# Building a minibinder against an SRPBCC domain-containing protein, substitution by substitution

The target is an SRPBCC domain-containing protein from Actinomycetes.

Target sequence: MSSKGYDYSITRTLDAPVDKVWNAWTKNDEYGKWAHAEEVELDVRPGGEWRSVMVIPGGARVPLTGTYTEVVPKERLVLGMNVPGSDEPALMAADFVAEGNKTKITLSQTFDTAEDRDQAEQGSNMLLDGLTAYLAEN

Starting binder, which serves as the first working design: MSEEEELLDEILREVIVGSGNPFGILQNPEMLIKLVRRAGDKPFEPLGLTAEEVAEALRRAERNPDRTLSEEIEDIRREKRRR

Predicted complex (target, then binder):
């Protein structure tokens, strides 16, 4: 049975058609620009691997790796991130709904604690702020 | 490059990846600082640093993109020695 239930779900309406939003998430030459990642390699298919290098203030480099657990083109993307020491990947779901020339995106995750959920929700809001800015310029 | 820089990077990786949501941290250094503070001093003991010292170094590096995290840490170490 489920042993946890600390979820966040964030919805934004983005001023870009769904094809552009999907490309921003799935193209090697786009994803890193708004997610501030380098060495991006995305194999966007169910079970495909992804990897990138996160660069944080001061130049420290953090390699991230994982797999896509769900890929429904232009509708749903679930990224699994490898967590050292854990049998289970950390999952983030992105759901995309086309609304004319705009896109409603919903990001969601589930955590074991409310503290982790609250911190992650704040971080995902900032991630969406970056995506919003990227789409306005591109 | 240096052994200390590599160790710091690995410690930060473990702290960031262990959070379960590294994607949002890149856009907001305050989230990273909160995560470092929550992790406490123990992960940073091999470097002789407290979580607050790492957090302050991150804050300084964010304000001055020409400086590395290691340079900010060394400044903090020098300031500590003067007290």
């Amino acid at each position: 049975m489920s042993s946890k239930g600390y979820d966040y779900s964030i919805t934004r309406t983005l001023d870009a058609p769904v094809d552009k939003v999907w490309n921003a998430w799935t193209k090697n030459d786009e994803y890193g620009k708004w997610a501030h990642a380098e060495e991006v390699e995305l194999d966007v298919r169910p079970g495909g691997e992804w990897r990138s290098v996160m660069v944080i203030p001061g130049g420290a480099r953090v390699p991230l790796t994982g797999t896509y657990t769900e890929v429904v083109p232009k509708e749903r993307l679930v990224l699994g991130m490898n967590v050292p020491g854990s049998d289970e990947p950390a999952l983030m779901a992105a759901d995309f709904v086309a609304e004319g020339n705009k896109t409603k995106i919903t990001l969601s995750q589930t955590f074991d604690t409310a503290e982790d959920r609250d911190q992650a929700e704040q971080g995902s809001n900032m991630l969406l702020d970056g995506l919003t800015a990227y789409l306005a310029e591109n | 490059m240096s052994e200390e820089e590599e160790l710091l990077d690995e410690i930060l990786r473990e702290v960031i990846v262990g959070s379960g949501n590294p994607f949002g941290i890149l856009q907001n250094p305050e989230m990273l600082i909160k995560l470092v503070r929550r992790a406490g001093d123990k992960p940073f003991e091999p470097l002789g640093l407290t979580a607050e010292e790492v957090a302050e170094a991150l804050r300084r590096a964010e304000r001055n993109p020409d400086r590395t995290l290691s340079e900010e840490i060394e400044d903090i170490r020098r300031e500590k020695r003067r007290r």

Every structure and every binding outcome described here is computed by a model; none of it has been measured in an experiment.

## V17K + K34M + A61G

The binder bearing V17K + K34M + A61G is predicted to stick to the target worse than the working design. V17 sits on the binder's first helix, where its apolar side chain rests against V83 and P84 in a target loop. K34, on helix 2, makes only marginal contact with the target's Q122, and A61, on helix 4, touches P57. In the mutant, the model gives no clear placement for any of the three new side chains, so their contacts cannot be compared. One plausible reason for the drop is that lysine brings a positive charge to a spot where valine met apolar neighbors. The three substitutions arrive together, however, and their shares cannot be separated. The starting binder remains the working design.

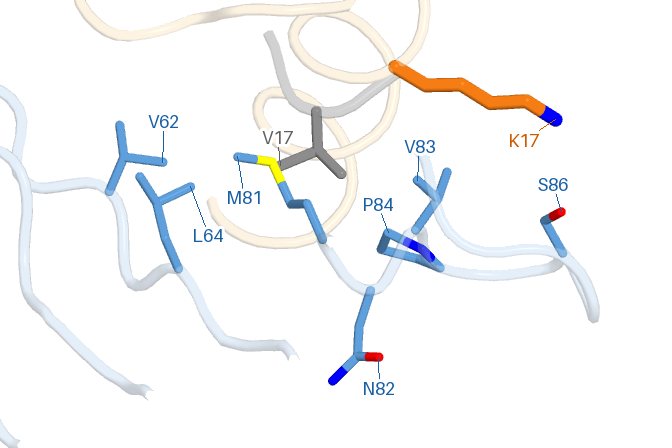
V17K at the binder's first helix, with target residues V62, M81, V83 and P84 among those drawn; the old side chain is gray, the new one orange and the target blue. Only one of the repeated predictions is pictured each time, with dashes for its possible hydrogen bonds; the description keeps to bonds found in a majority of the models.

## R13A

Binding of the binder after R13A is predicted to be far better than that of the working design. R13 lies on helix 1, its long, charged side chain lying against V62 on a target strand. Alanine keeps a contact with V62 while removing both the bulk and the charge. Since the arginine shows no charged partner on the target, a small apolar residue probably suits this place better. Elsewhere, the binder's R38 adds a salt bridge to E115 and V17 reaches M81, while Q27 loses its hydrogen bond to H36. This substitution stands alone, so the predicted gain belongs to it. R13A joins the working design.

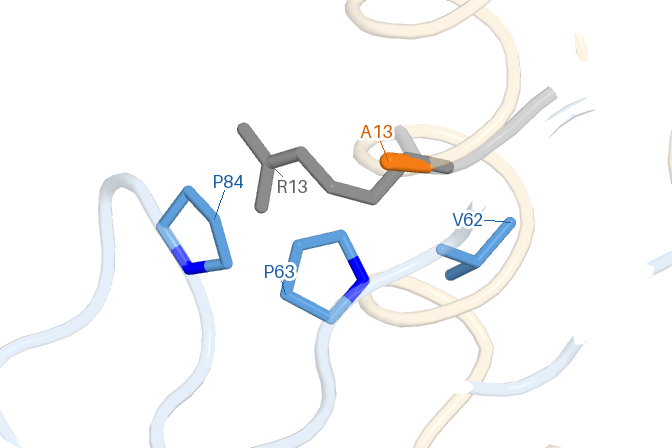
R13A beside target residues V62, P63 and P84.

## I25V

With I25V, binding is predicted to weaken. I25 is in the loop between the binder's first two helices, and neither isoleucine nor valine holds a lasting contact with the target in this comparison. The changes appear nearby instead: I16 no longer touches V62, and M31 trades its backbone hydrogen bond to Q119 for side-chain contact with the same residue. Valine is slightly smaller than isoleucine, which may be enough to shift these neighbors, but the contacts give no direct explanation. The working design keeps I25.

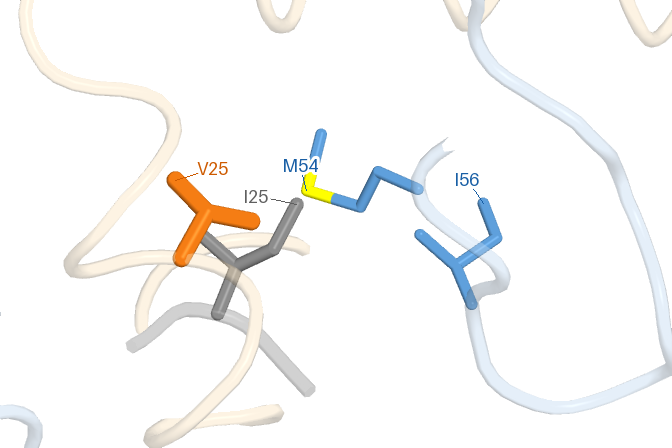
I25V near target residues M54 and I56.

## D9E + E14R + L26S

The D9E + E14R + L26S variant probably binds more strongly than the working design, according to the model. Positions 9 and 14 are on helix 1, and position 26 is in the following loop. D9 touches A60; E9 keeps that contact and adds a hydrogen bond to the backbone of R61, perhaps because its side chain is longer. E14 is marginal to P84, whereas R14 lies firmly against it. At position 26, serine retains leucine's contact with M54 but gives up the one with I56. P29 also gains contact with P57, and Q27 loses contact with M126. The gain belongs to the set, not to any one member. All three substitutions are carried forward.

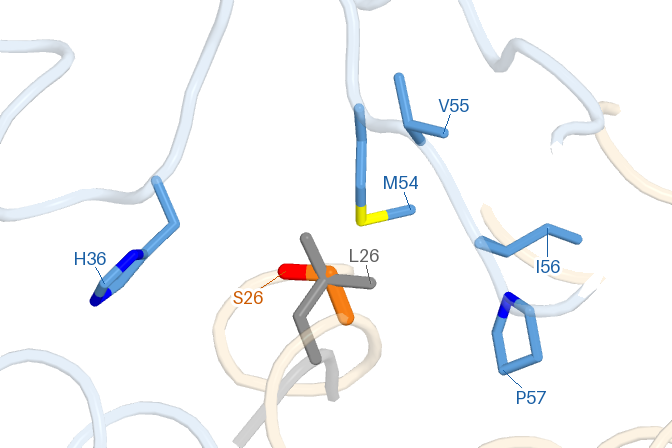
L26S in the binder loop, facing target residues H36, M54, V55, I56 and P57.

## L58W + L69H

The binder bearing L58W + L69H is predicted to stick to the target far worse than the working design. L58, on helix 4, is marginal to I56 and P57; tryptophan settles more firmly on I56. L69, on helix 5, rests against G58 and shares a backbone-to-backbone hydrogen bond with it. H69 keeps only a faint contact there. Meanwhile I16 loses both M54 and I56, and E9 loses its hydrogen bond to the backbone of R61. New contacts from F23 to L64 and from Q27 to the backbone of V55 do not make up for this in the prediction. The bulk of tryptophan may crowd the neighboring contacts, though the pair leaves the cause unresolved. Neither substitution is kept.

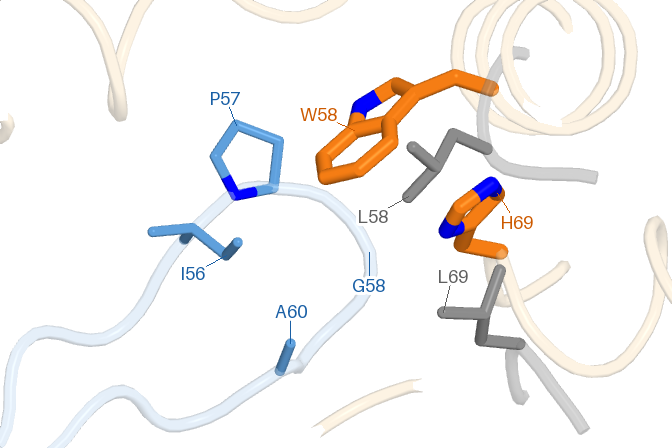
L58W and L69H near target residues I56, P57, G58 and A60.

## L12G + S26A + L32Y

Binding of the binder after L12G + S26A + L32Y is predicted to be far worse than that of the working design. L12, on helix 1, is marginal to I56. S26, in the loop, touches M54, and L32, on helix 2, rests against I56. The model does not place any of the three replacements reliably, so no new contacts can be read. Glycine removes leucine's whole apolar side chain, and tyrosine adds size and a polar hydroxyl where leucine was; either could contribute to the loss. The working design stays unchanged.

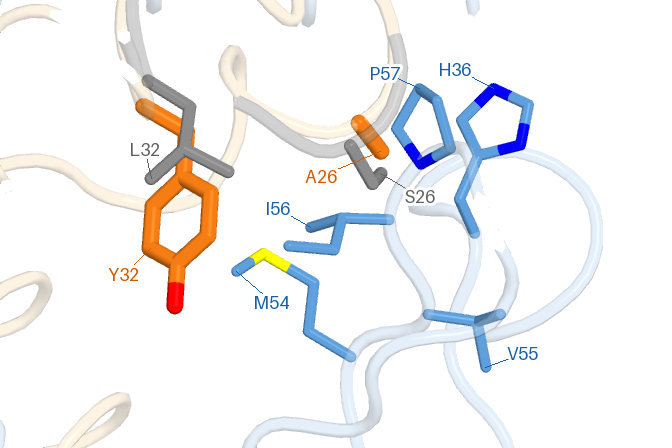
S26A and L32Y around target residues H36, M54, V55, I56 and P57.

## R14G + S19Y + P29L

With R14G + S19Y + P29L, binding is predicted to weaken. R14 on helix 1 lies against P84, and G14 has no side chain with which to hold that contact. S19, near the end of the same helix, is marginal to F111 and D116; tyrosine makes a fuller contact with D116. P29, at the start of helix 2, touches P57, while L29 only grazes it. Two contacts appear elsewhere, from E9 to R61 and from N21 to F111. The lost arginine contact may be part of the cause, but the mutant does not isolate it. The working design keeps R14, S19 and P29.

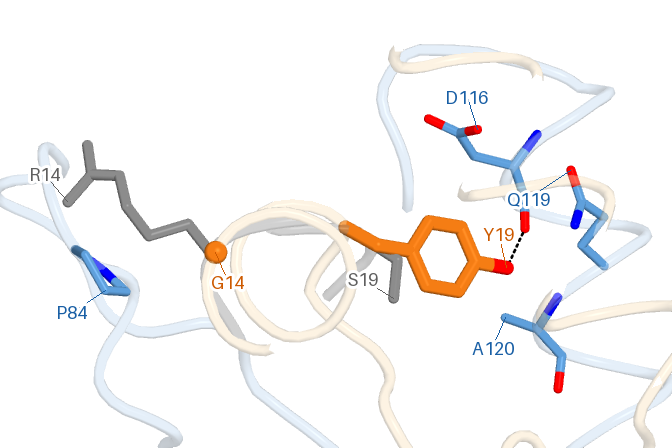
S19Y and R14G, with target residues P84, D116, Q119 and A120.

## S26L + R38Q

The S26L + R38Q variant probably binds far less strongly than the working design, in the model's estimate. L26 touches M54 as serine does, and reaches H36 as well. R38, on helix 2, forms salt bridges with the target's E115 and D116 and a hydrogen bond to Q119. Glutamine is left with faint contacts to E115 and Q119. It carries no charge, so it cannot replace the salt bridges, which is a likely contributor to the loss. E9 also loses its hydrogen bond to the backbone of R61. Because position 26 changes too, this mutant alone cannot settle the matter. Both substitutions are dropped.

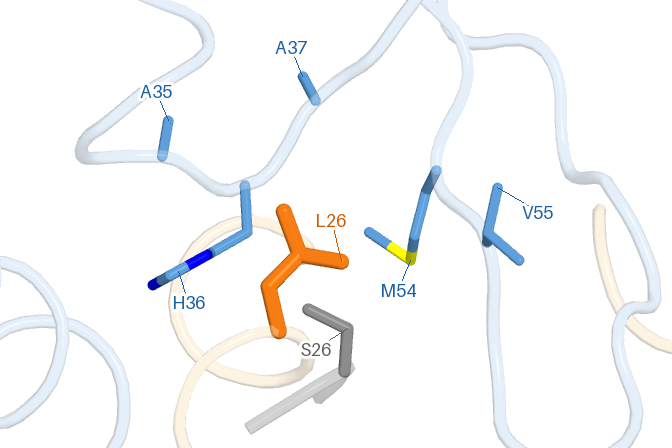
S26L beside target residues A35, H36, A37, M54 and V55.

## R38Y

The binder bearing R38Y is predicted to stick to the target far worse than the working design. Here position 38 changes alone. Tyrosine rests against Q119, but the salt bridges to E115 and D116 are gone, as is the contact with E115. An aromatic ring offers surface but no positive charge, and the likely reason for the loss is that this acidic part of the target needs one. R38 stays in the working design.

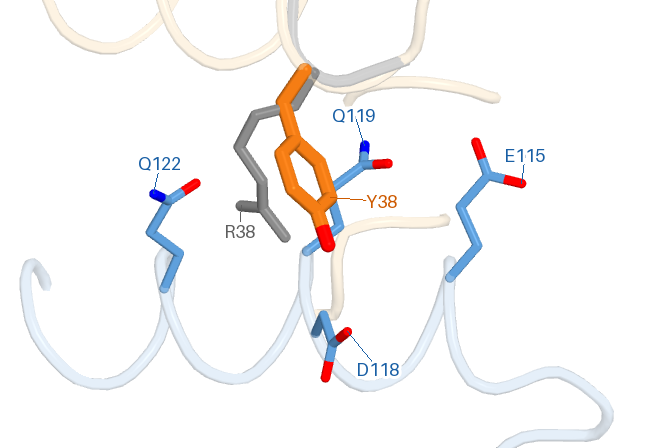
R38Y near target residues E115, D118, Q119 and Q122, with the old binder laid onto the new pose.

## V17A + I25L

Binding of the binder after V17A + I25L is predicted to be better than that of the working design. V17 touches M81, V83 and P84; the smaller A17 is only marginal to that same area. I25 and L25 both lie against M54. Around them, E9 gains contact with R61, N21 gains a backbone hydrogen bond to Q119, and F23 reaches G123. In exchange, I16 leaves I56, N21 no longer lies against Q109, and M31 leaves G123. The direct contacts at the two positions do not explain the gain, and the pair does not show which substitution matters more. Both enter the working design.

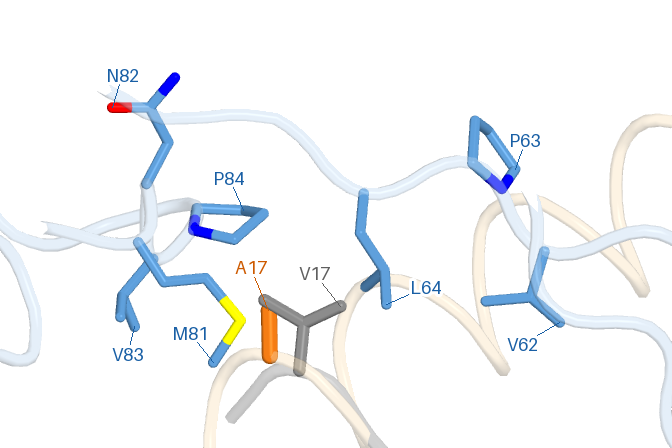
V17A facing target residues V62, P63, L64, M81, N82, V83 and P84.

## S19V + G20W + L32M

With S19V + G20W + L32M, binding is predicted to weaken greatly. G20, in the loop after helix 1, makes a backbone hydrogen bond to Q109. W20 loses it but covers W50, L79, M81, M92 and Q109. V19 keeps only a faint contact with D116, and M32 only a faint one with I56, where L32 sat firmly. N21 loses its hydrogen bonds to the backbone of A120 and, through its own backbone, to Q119. Tryptophan's size probably disturbs the loop, so its broad new contact does not pay off in the prediction. Still, three changes share the result. None is carried forward.

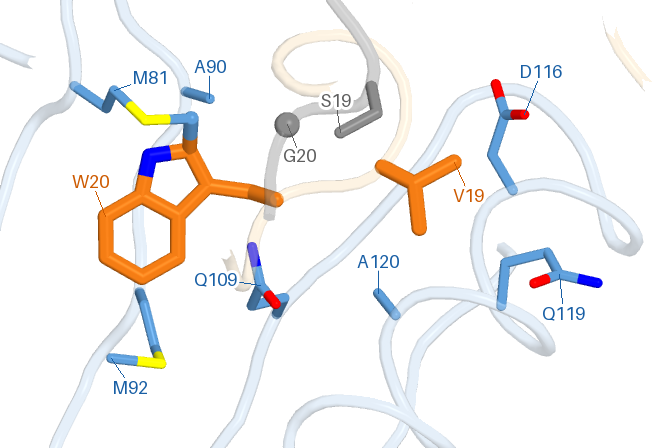
G20W and S19V among target residues M81, A90, M92, Q109, D116, Q119 and A120.

## L32P

The L32P variant probably binds far less strongly than the working design, by the model's reckoning. Position 32, on helix 2, changes alone, and proline still touches I56. That surviving contact does not explain the loss. Proline is smaller and more rigid than leucine, so it may fill the place less well. Farther away, N21 loses its backbone hydrogen bond to Q119, F23 moves from G123 toward W50 and L79, and L69 loses its side-chain contact with G58. S26 gains a hydrogen bond to the backbone of A35. The working design keeps L32.

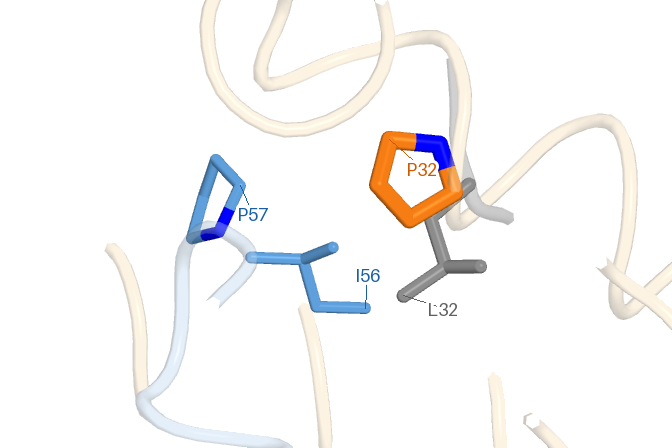
L32P beside target residues I56 and P57.

## L32W

The binder bearing L32W is predicted to stick to the target far worse than the working design. Tryptophan, again a lone substitution, touches M54 and P57 as well as I56, so it makes more contact than leucine does. Its larger ring system probably takes more room than this site offers. Contacts shift around it: P29 leaves P57, F23 trades G123 for L79, and N21 again lacks its backbone hydrogen bond to Q119. L32 remains.

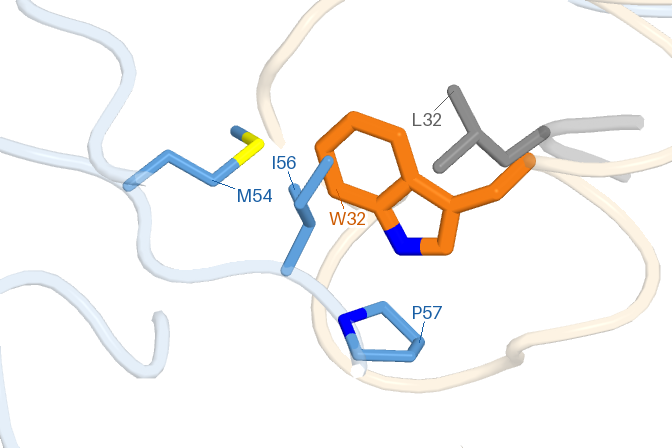
L32W against target residues M54, I56 and P57.

## P29G

Binding of the binder after P29G is predicted to be about on par with that of the working design. P29 touches P57 from the start of helix 2, and glycine, with no side chain, makes no lasting contact. No other listed contact changes. The proline's contact with P57 therefore seems to contribute little to predicted binding. With no gain to carry forward, the working design retains P29.

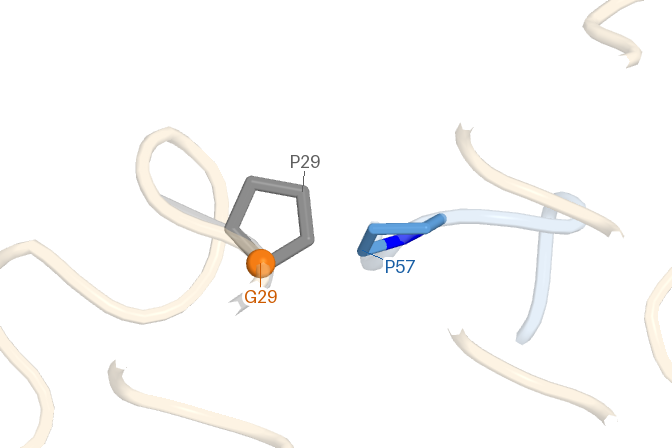
P29G near target residue P57.

## R14E + I16L

With R14E + I16L, binding is predicted to weaken. Both positions are on helix 1. E14 still touches P84, although its charge is now negative. I16 lies against V62, whereas L16 is only marginal to V62 and M54. Leucine is as apolar as isoleucine but differently branched, which may cost some fit. N21 also loses its backbone hydrogen bond to Q119, and P29 leaves P57. The two substitutions cannot be judged separately, and neither is kept.

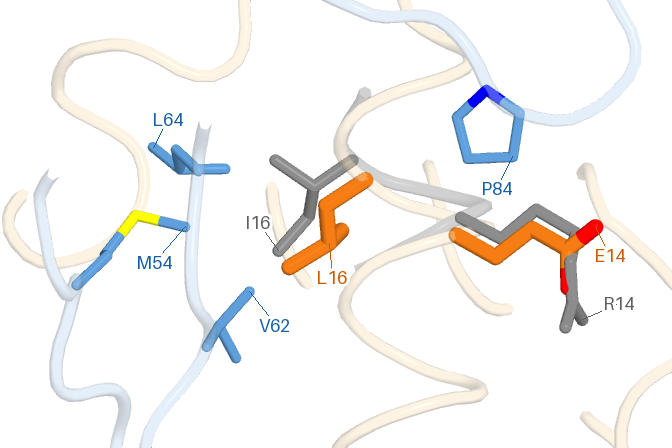
I16L and R14E beside target residues M54, V62, L64 and P84.

## Q27Y + T68V

The Q27Y + T68V variant probably binds far less strongly than the working design, the model suggests. Q27, in the loop, both touches and hydrogen-bonds to H36. Y27 loses that hydrogen bond, gains one to the backbone of W34, and spreads over H36, M126, L127 and G130. T68 and V68 are equally marginal to G58. Tyrosine's size may push the loop out of place, since N21 loses its backbone hydrogen bond to Q119 and F23 leaves G123. The working design keeps Q27 and T68.

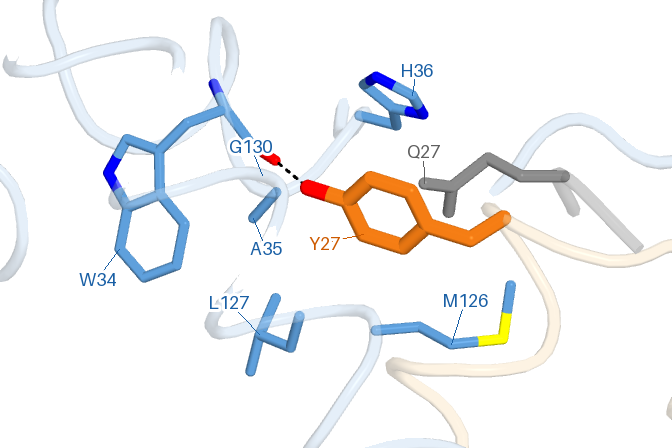
Q27Y among target residues W34, A35, H36, M126, L127 and G130.

## R14V + N21Q

The binder bearing R14V + N21Q is predicted to stick to the target far worse than the working design. V14 still touches P84. N21, in the loop, hydrogen-bonds to Q109, S124 and the backbone of A120, and its own backbone bonds to Q119. Q21 keeps only the hydrogen bond to S124, while touching Q109, A120 and G123. Glutamine has the same amide group on a longer side chain, and that extra length probably upsets the network. R14V may also contribute. Both substitutions are dropped.

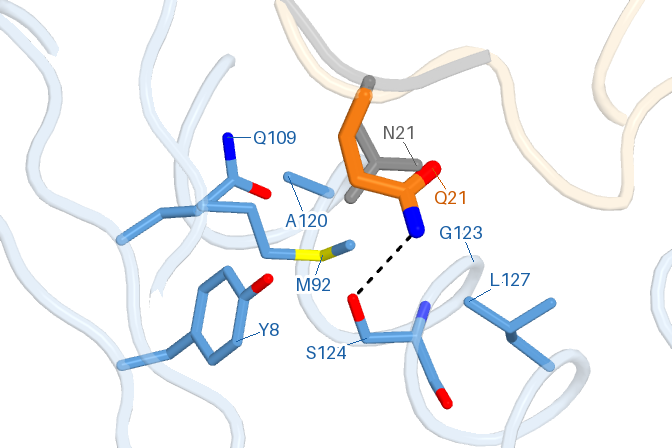
N21Q with target residues Y8, M92, Q109, A120, G123, S124 and L127.

## E9D + L32M + E62Q

Binding of the binder after E9D + L32M + E62Q is predicted to be far worse than that of the working design. D9 still touches A60 but loses R61, including the hydrogen bond to its backbone; a shorter side chain is the likely reason for that lost contact. M32 touches I56 and P57, and position 62, on helix 4, stays marginal to P57 with either residue. N21 loses its backbone hydrogen bond to Q119 as well. The three changes share the outcome, and the working design stands.

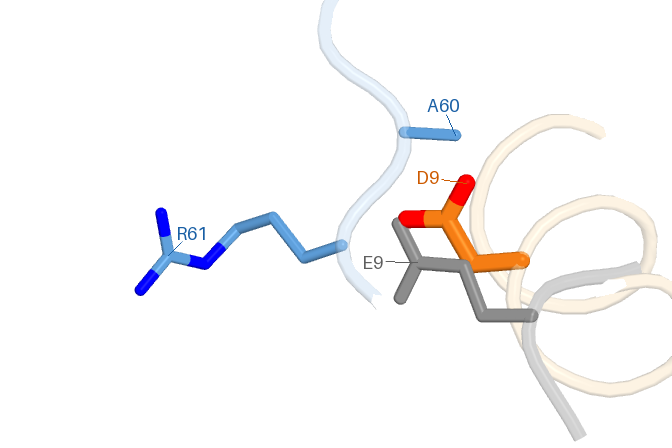
E9D beside target residues A60 and R61.

## The best design

The best design overall is the one that follows V17A + I25L. It carries D9E, R13A, E14R, V17A, I25L and L26S, and its predicted binding is far better than that of the starting binder.

Best binder sequence: MSEEEELLEEILARVIAGSGNPFGLSQNPEMLIKLVRRAGDKPFEPLGLTAEEVAEALRRAERNPDRTLSEEIEDIRREKRRR

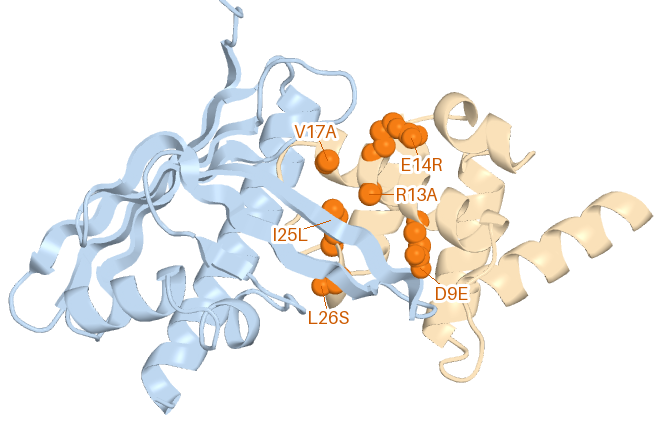
The whole final complex, with the target pale blue, the binder pale orange and the side chains that differ from the starting binder shown as orange spheres.

## What this target wants from a binder

The predictions favor a positive charge facing the target's E115 and D116. Arginine at position 38 supplies it, and losing it to tyrosine alone is costly. They also favor leucine at position 32 against I56: proline and tryptophan each fail there alone, and tyrosine and methionine appear only in weaker combinations. More contact is not automatically better.

On helix 1, a small apolar residue suits position 13, as R13A shows by itself. Other preferences there are less certain because changes came together: glutamate at 9, arginine at 14, isoleucine at 16 and alanine at 17, with lysine at 17 best avoided.

In the loop, the predictions favor a compact, polar arrangement: glycine at 20, asparagine at 21, serine at 26 and glutamine at 27. Larger replacements at these positions all appear in weaker mutants, though always with partners. N21's hydrogen bonds to Q109, A120, Q119 and S124 look worth protecting. At position 25, leucine is favored within a pair, while valine does worse than isoleucine alone.

Leucine at 69, beside G58, also looks worth keeping, with less certainty. Position 29 is more forgiving, since glycine matches proline there.